Designing a minibinder against a DUF1330 domain-containing protein

The target is a DUF1330 domain-containing protein from Alphaproteobacteria.

Target sequence: MAAYLVARAHLTDMAKFQHYAENVPEVMKKYGGKPIARDPEKITLEGDEQPGLVAVFEFPDRDAVVAFYNDPAYQVLKASREGAGTLHLVAVSGV

Starting binder: GEEEIEELKKKILEKMLEIENNPNPEEAEKKMKELEELLKEAEKEAEKSEDEGDDWDYFFFFFYEEYYVVLKKLIKKRKKKKQ

Predicted starting complex, target first:
């Protein structure tokens, strides 16, 4: 059953974030991750408007999302984006 | 292709830094127009990769579009401070 990594990001330093963004796909591919949603202009339907972007990635299952997150290569990349902005990452199972 | 996308990423980043570091909002706005043209070119180049079945390059320009909005707000704030 597919699972999803839902990322919310508010960037404040693109130069710092670029290295992370360029290299994270190789680690996601290792665990079968694929981008499935992007929206340059997200629409707030209810609640306070939140700054930043939303991205959704599909993985084979939730264990794959967690394994991606815990991969040492990803953790190095996560450290490299310190100070680049605020990221919120959650993993949810599909139906 | 990939080489064109990497060169465009470099140009986009350089332009973003020029805008971010420019305290003159009128000059920064002129550079924002140049950035818009780079983003359009990058989107076209990324669409070629998507047609070849590789969505990751096209997906990356989502982050550049987000930071464009950040720079736009920055310039607007600098205009208000000068008033």
């Amino acid at each position: 059953m597919a699972a999803y990594l839902v990322a919310r990001a508010h960037l404040t330093d693109m130069a710092k974030f670029q290295h992370y963004a360029e290299n994270v796909p190789e680690v996601m591919k290792k665990y079968g991750g694929k981008p499935i949603a992007r929206d340059p202009e997200k629409i707030t339907l209810e609640g306070d408007e939140q700054p930043g972007l939303v991205a959704v990635f599909e993985f084979p299952d939730r264990d794959a999302v967690v394994a991606f997150y815990n991969d040492p290569a990803y953790q190095v990349l996560k450290a490299s984006r310190e100070g680049a902005g605020t990221l919120h990452l959650v993993a949810v199972s599909g139906v | 292709g990939e080489e064109e996308i990497e060169e465009l990423k470099k140009k986009i980043l350089e332009k973003m830094l020029e805008i971010e570091n420019n305290p003159n909002p009128e000059e920064a706005e002129k550079k924002m127009k140049e950035l818009e043209e780079l983003l359009k070119e990058a989107e076209k180049e990324a669409e070629k990769s998507e047609d070849e079945g590789d969505d990751w390059d096209y997906f990356f320009f989502f982050f550049y579009e987000e930071y464009y909005v950040v720079l736009k707000k920055l310039i607007k704030k600098r205009k208000k401070k000068k008033q």

Nothing here was measured in a laboratory: the structures and all outcomes are computed predictions.

1. The starting binder is the first incumbent, the best design so far. What does F60R, in its third helix, do? Result: The change is predicted to weaken binding. F60 lies against the target's A21, E22 and P25, and with arginine the binder cannot be placed reliably. Although target E22 might seem a partner for a positive charge, this patch probably suits a nonpolar side chain better.

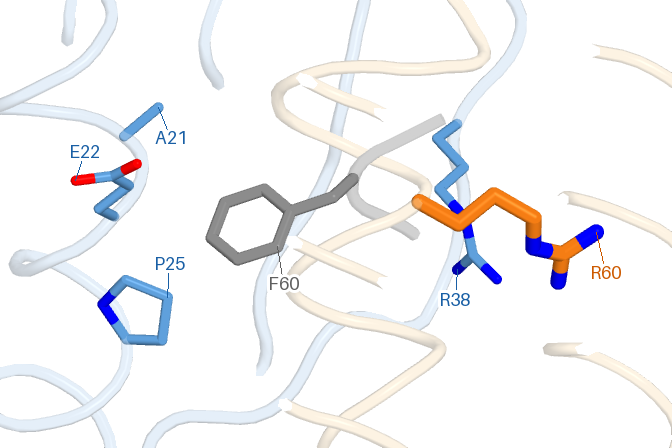
F60R near target A21, E22, P25 and R38, with the old side chain gray, the new one orange and target residues blue. Throughout, dashed lines are the polar contacts of just the one model drawn; a bond that most other predictions lack is treated as absent in the text.

2. How does the binder fare with E66K, further along helix 3? Result: The calculation disfavors it. E66 rests against the target's G52 and L53, while the lysine variant has no dependable docked position. Neither target neighbor is charged, so the old contacts do not explain the cost of reversing the charge.

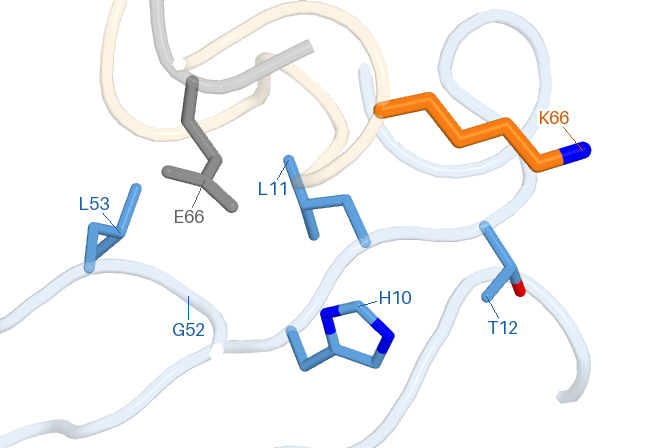
E66K near target H10, L11, G52 and L53, with the variant laid onto the incumbent's pose.

3. What follows from combining F59Y and Y64M? Result: Weaker binding is predicted, and the docking becomes uncertain. In the incumbent, F59 sits among the target's P35, R38, A55 and F57, while Y64 touches target M14 and hydrogen-bonds to target Q18. Adding a hydroxyl to a largely nonpolar pocket could be costly, as could removing the one that makes this bond.

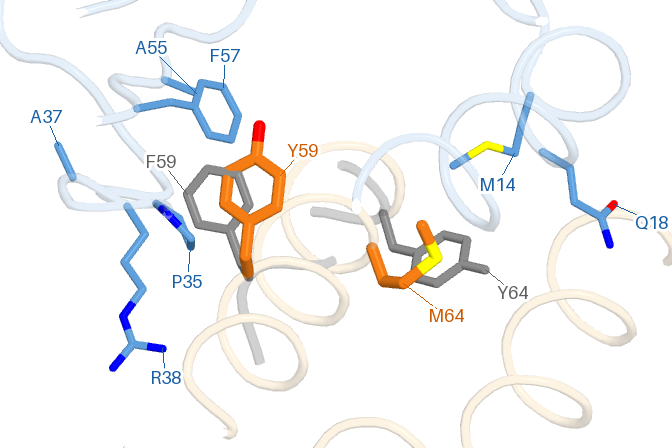
F59Y and Y64M with target M14, Q18, P35, R38, A55 and F57.

4. Consider E20I in helix 1 with F63L, Y64K and E66L in helix 3. How does this variant compare? Result: It is disfavored by the calculation, which finds no reliable placement. E20 only grazes target T12, but F63 lies against the target's L11, F17 and L53, with Y64 and E66 also at the interface. Three contacting side chains change together, so none can be singled out.

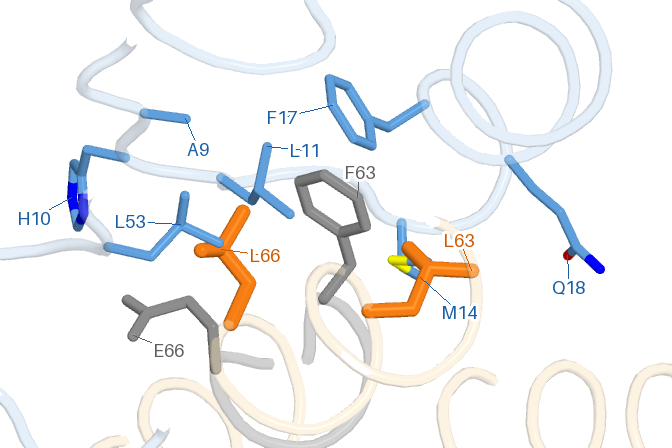
E66L and F63L near target L11, M14, F17 and L53, with the variant laid onto the incumbent's pose.

5. What is the effect of F59H, F60K, F63Y and E66N together? Result: The set is predicted to weaken binding, again leaving the binder's position unresolved. The three phenylalanines cover a mostly hydrophobic stretch of the target, including F57, A21 and F17. Each replacement brings a polar or charged group, which probably pays to shed water without gaining a partner.

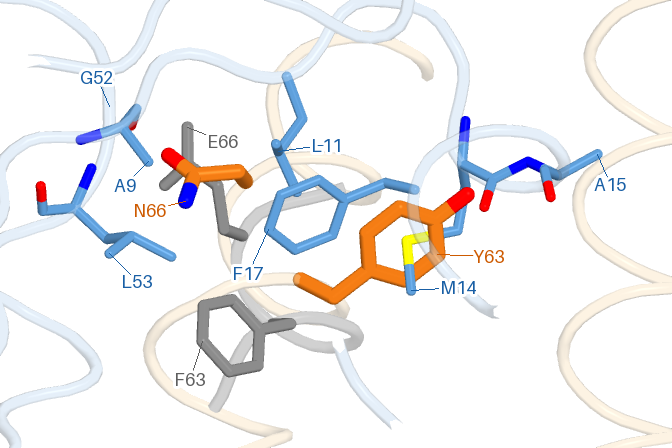
F63Y and E66N near target L11, F17, G52 and L53, with the variant laid onto the incumbent's pose.

6. What happens with F62A and F63I? Result: The calculation favors the pair, and this variant becomes the incumbent. F62 spans the target's R38, D39, P40, L53 and V54, whereas alanine touches only P40. I63 keeps target F17 and L53 and trades L11 for M14. Binder D55 gains a salt bridge to target R38, and binder E6 no longer sits near the like-charged target E22. Less bulk may let the helix settle better, though neither change is tested alone.

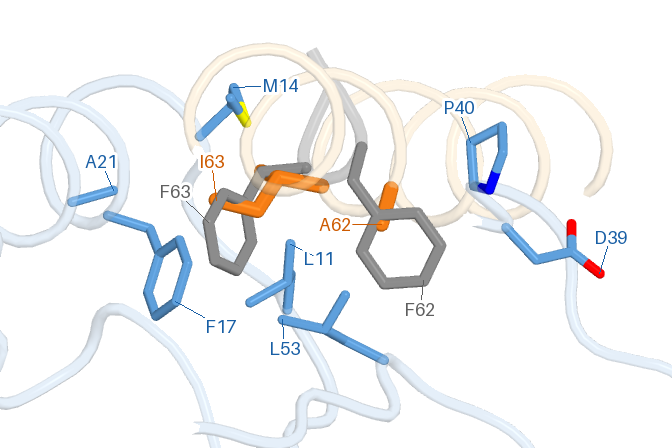
F63I and F62A with target L11, M14, F17, P40 and L53.

7. With A62 and I63 in place, what do F60L and A62L do? Result: Predicted binding weakens. L60 only brushes the target's Q18 and E22, where the ring lay against A21 and E22. L62 reaches beyond target P40 to R38, D39, L53 and A55, but the bridge from binder D55 to R38 gives way to one from binder E43. The wider reach at 62 may amount to crowding.

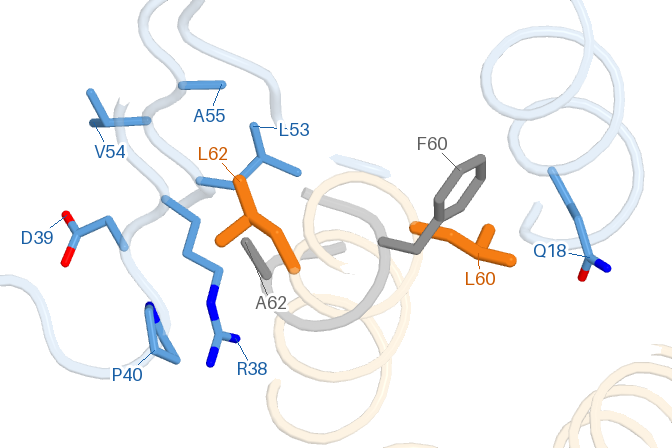
A62L and F60L with target Q18, R38, D39, P40, L53 and A55.

8. How does E43F, in helix 2, compare with the incumbent? Result: It is strongly favored by the calculation and is carried forward. Both glutamate and phenylalanine merely graze target P40, so direct contact explains little. Elsewhere, binder E50 forms a salt bridge with target R38, binder L17 meets target A15, and binder W56 reaches target K34. The ring may act indirectly, by adjusting how the binder's helices sit.

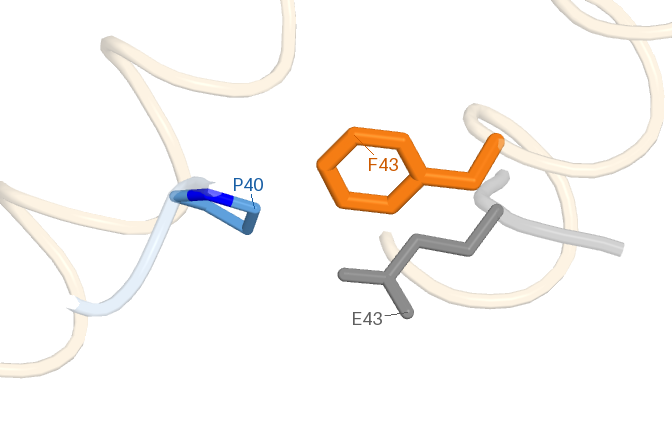
E43F beside target P40.

9. Take L13V, D55V, A62I and Y64M on the new incumbent. What is the outcome? Result: Binding is predicted to weaken greatly. V13 still touches target Q18, but M64 loses the tyrosine's hydrogen bond to it. V55 shifts from target R38 to P35, I62 presses against R38 as well as P40, and binder E50 loses its bridge. Lost polar contacts and added bulk at 62 are both plausible causes.

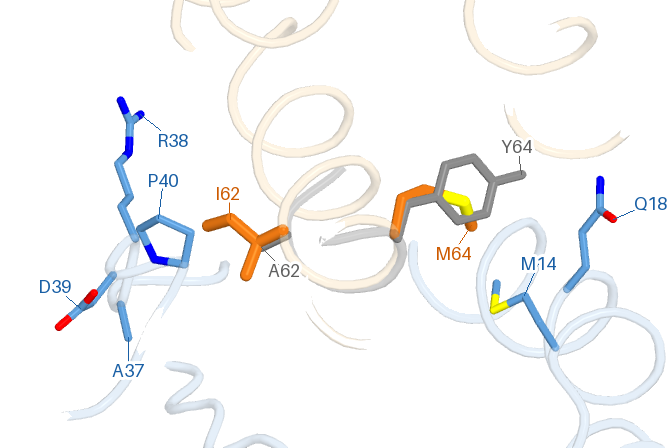
A62I and Y64M with target M14, Q18, R38 and P40.

10. What if the neighboring rings become leucines, F59L and F60L? Result: The prediction is essentially unchanged, and the incumbent stays. L59 keeps target F57 but gives up P35 and A55, and L60 only skims target A21. Binder I63 picks up target L53, while the E50 bridge disappears. These sites apparently need not be aromatic, which also points to A62L as the likelier problem in variant 7.

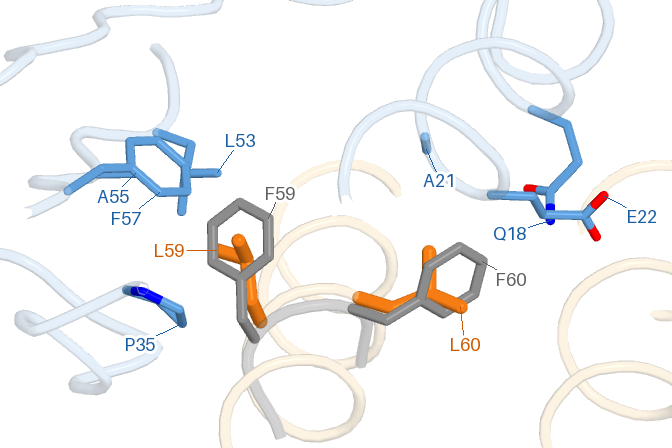
F59L and F60L with target A21, E22, P35, A55 and F57.

11. How do A62N and E65L fare? Result: The calculation disfavors this variant. N62 adds a hydrogen bond to the backbone of target R38, and both positions keep touching target P40. However, binder F59 loses target A55 and binder E50 loses its bridge. The new bond may not repay the extra size at 62, although E65L could also contribute.

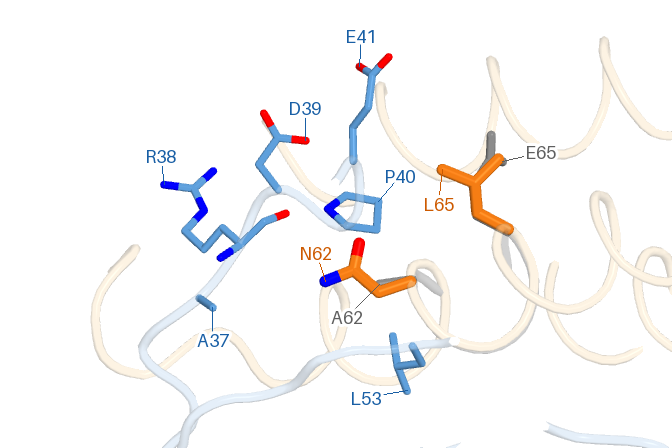
A62N and E65L with target R38, D39, P40 and E41.

12. What comes of F43V, Y64F, E65R and E66H? Result: Together they are predicted to weaken binding. V43 and F64 have no lasting hold on the target, so the hydrogen bond to its Q18 is gone. R65 stays on target P40, and H66 moves its hydrogen bond from the backbone of target G52 to that of L11, also touching H10. The losses at 43 and 64 may outweigh these new contacts.

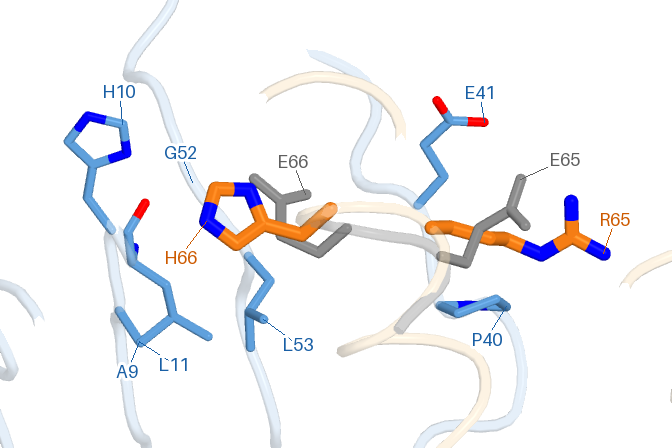
E66H and E65R with target H10, L11, P40, E41, G52 and L53.

13. What does G53D do, near the start of the binder's third helix? Result: The calculation rates it about level with the incumbent, and it is not kept. Glycine makes no consistent contact, and aspartate only brushes target K29, forming no salt bridge despite the opposite charges. The bridge from binder E50 to target R38 vanishes again, suggesting that it is dispensable.

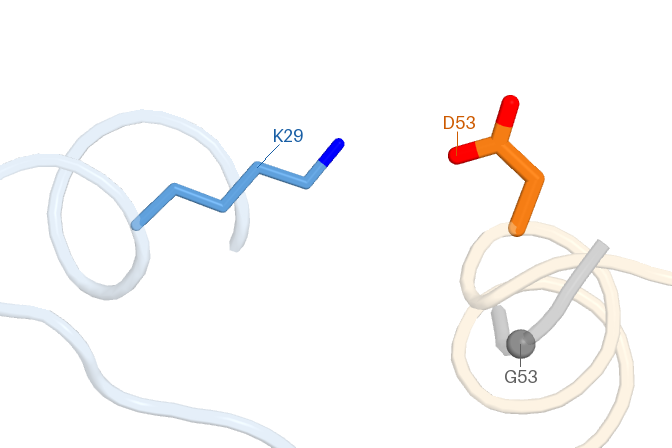
G53D near target K29, with the old binder laid onto the new pose.

14. How does the binder respond to E50D, F59R, E65D and E66L? Result: A large weakening of binding is predicted, with no trustworthy docking. The shorter acids alter contacts with the target's R38 and P40, and leucine cannot make E66's hydrogen bond to target G52. F59R is a likely contributor, since it puts a charge where the target offers nonpolar P35, A55 and F57.

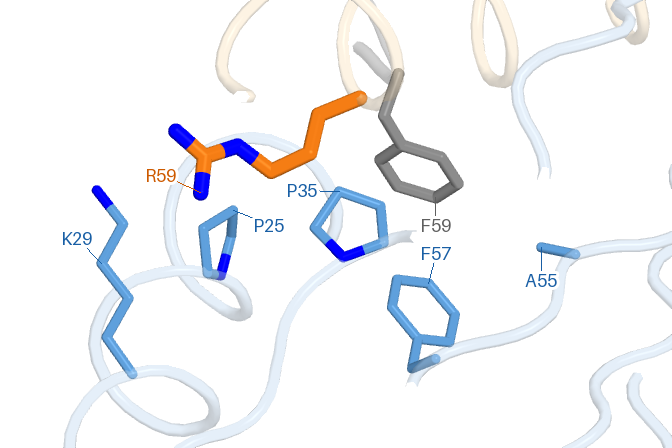
F59R near target P35, A55 and F57, with the variant laid onto the incumbent's pose.

15. What about M16A and E20K in helix 1, with D55H and Y58L in helix 3? Result: The variant is heavily disfavored by the calculation. A16 loses a faint contact with target M14, and K20 only grazes target T12 and D13. L58 stays against target R38, but H55 leaves it and the E50 bridge breaks. Depriving that arginine of both acids may matter, as may binder Y64 and Y67 loosening from target Q18 and L11.

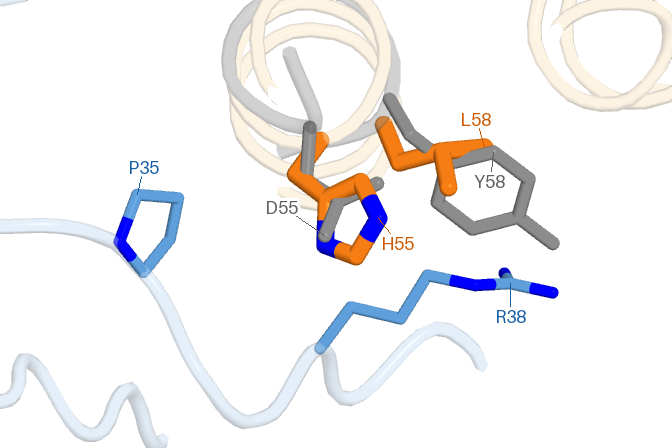
Y58L and D55H with target P35 and R38.

16. What is the effect of the loop change E50P with D55E, F59L and E66S? Result: This set is predicted to strengthen binding and becomes the incumbent. P50 makes no regular target contact, but E55 now forms the salt bridge with target R38, plausibly helped by its longer reach. L59 keeps target F57, while S66 gives up the bond to target G52 and only skims L53. The four changes share the credit.

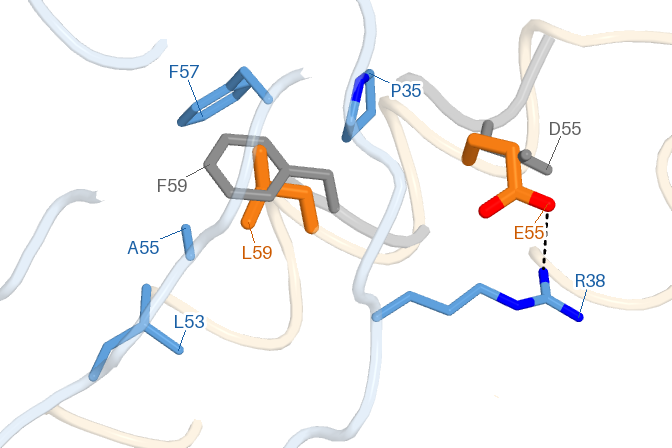
F59L and D55E with target P35, R38, A55 and F57.

17. How does this incumbent take A42L, in helix 2? Result: The calculation strongly disfavors the change. Neither alanine nor leucine has a steady contact with the target, yet binder F43 and Y58 both come away from target P40. The larger side chain probably disturbs the binder's own packing and shifts the residues that face the target.

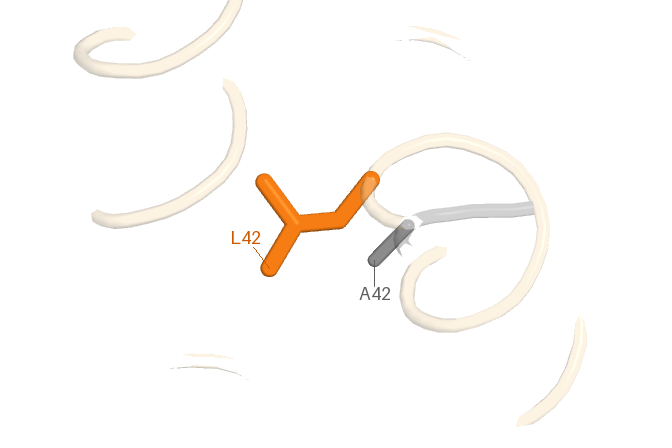
A42L, with no target residue close enough to be drawn.

18. What do E20H and E45I do together? Result: Predicted binding is much weaker. Position 20 grazes target T12 with either side chain, and position 45 stays off the target. Binder L17 and L59 even gain contacts, with target A15 and R38 respectively. The contacts do not account for this outcome.

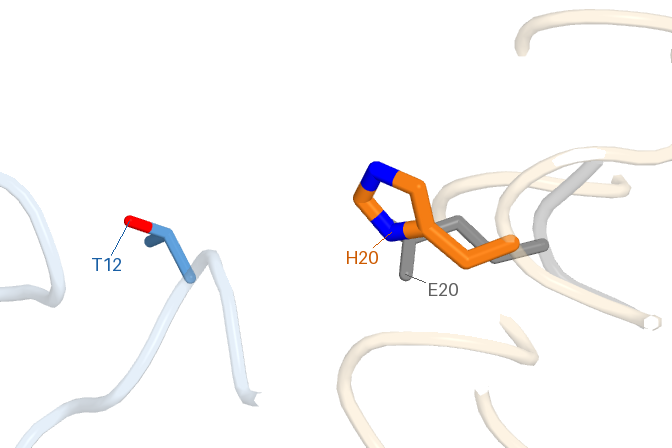
E20H beside target T12.

19. What does F43Y, the addition of one hydroxyl, do? Result: It is predicted to weaken binding sharply. In the incumbent, F43 rests on target P40, whereas tyrosine has no stable target contact. Binder Y58 also loses P40, and binder Y64 loosens from target Q18. The hydroxyl may be too polar or too bulky here, unsettling the wider interface.

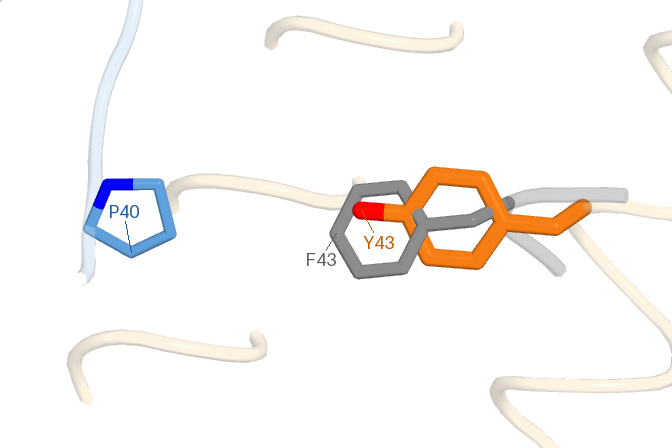
F43Y beside target P40.

The best design overall is variant 16, which carries E43F, E50P, D55E, F59L, F62A, F63I and E66S. The calculation favors it by a wide margin over the start and models its interface with confidence.

Final binder: GEEEIEELKKKILEKMLEIENNPNPEEAEKKMKELEELLKEAFKEAEKSPDEGDEWDYLFFAIYESYYVVLKKLIKKRKKKKQ

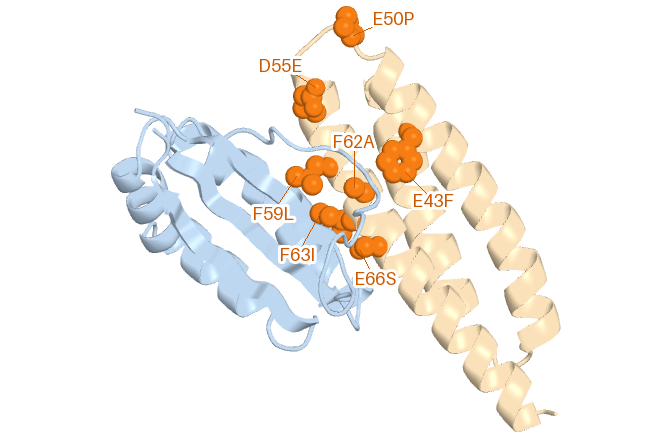
The final complex, with the target pale blue, the binder pale orange and side chains that differ from the start as orange spheres.

Against this target, the predictions favor a helix with a largely hydrophobic face. Binder W56, which is never varied, spreads over the target's P25, M28, K29, K34, P35 and F57. Positions 59 and 60 suit nonpolar side chains, either phenylalanine or leucine, against target F57 and A21, and I63 covers target M14 and F17. Binder Y67, also never varied, lies along target L11 through M14. Tyrosine is preferred at 64, where it hydrogen-bonds to target Q18, although every replacement comes with other changes.

Around the target's R38 and P40, the predictions favor an acid at binder position 55, with Y58 alongside, a small alanine at 62 and phenylalanine at 43. Position 43 has the clearest support, since phenylalanine far outperforms both glutamate and tyrosine in single changes.

The predictions argue against polar or charged groups at binder positions 59 and 60, larger side chains at 62, leucine in place of A42, and lysine at 66, where serine is accepted. Extra contacts alone are a poor guide, and changes that hardly touch the target can still have large predicted effects.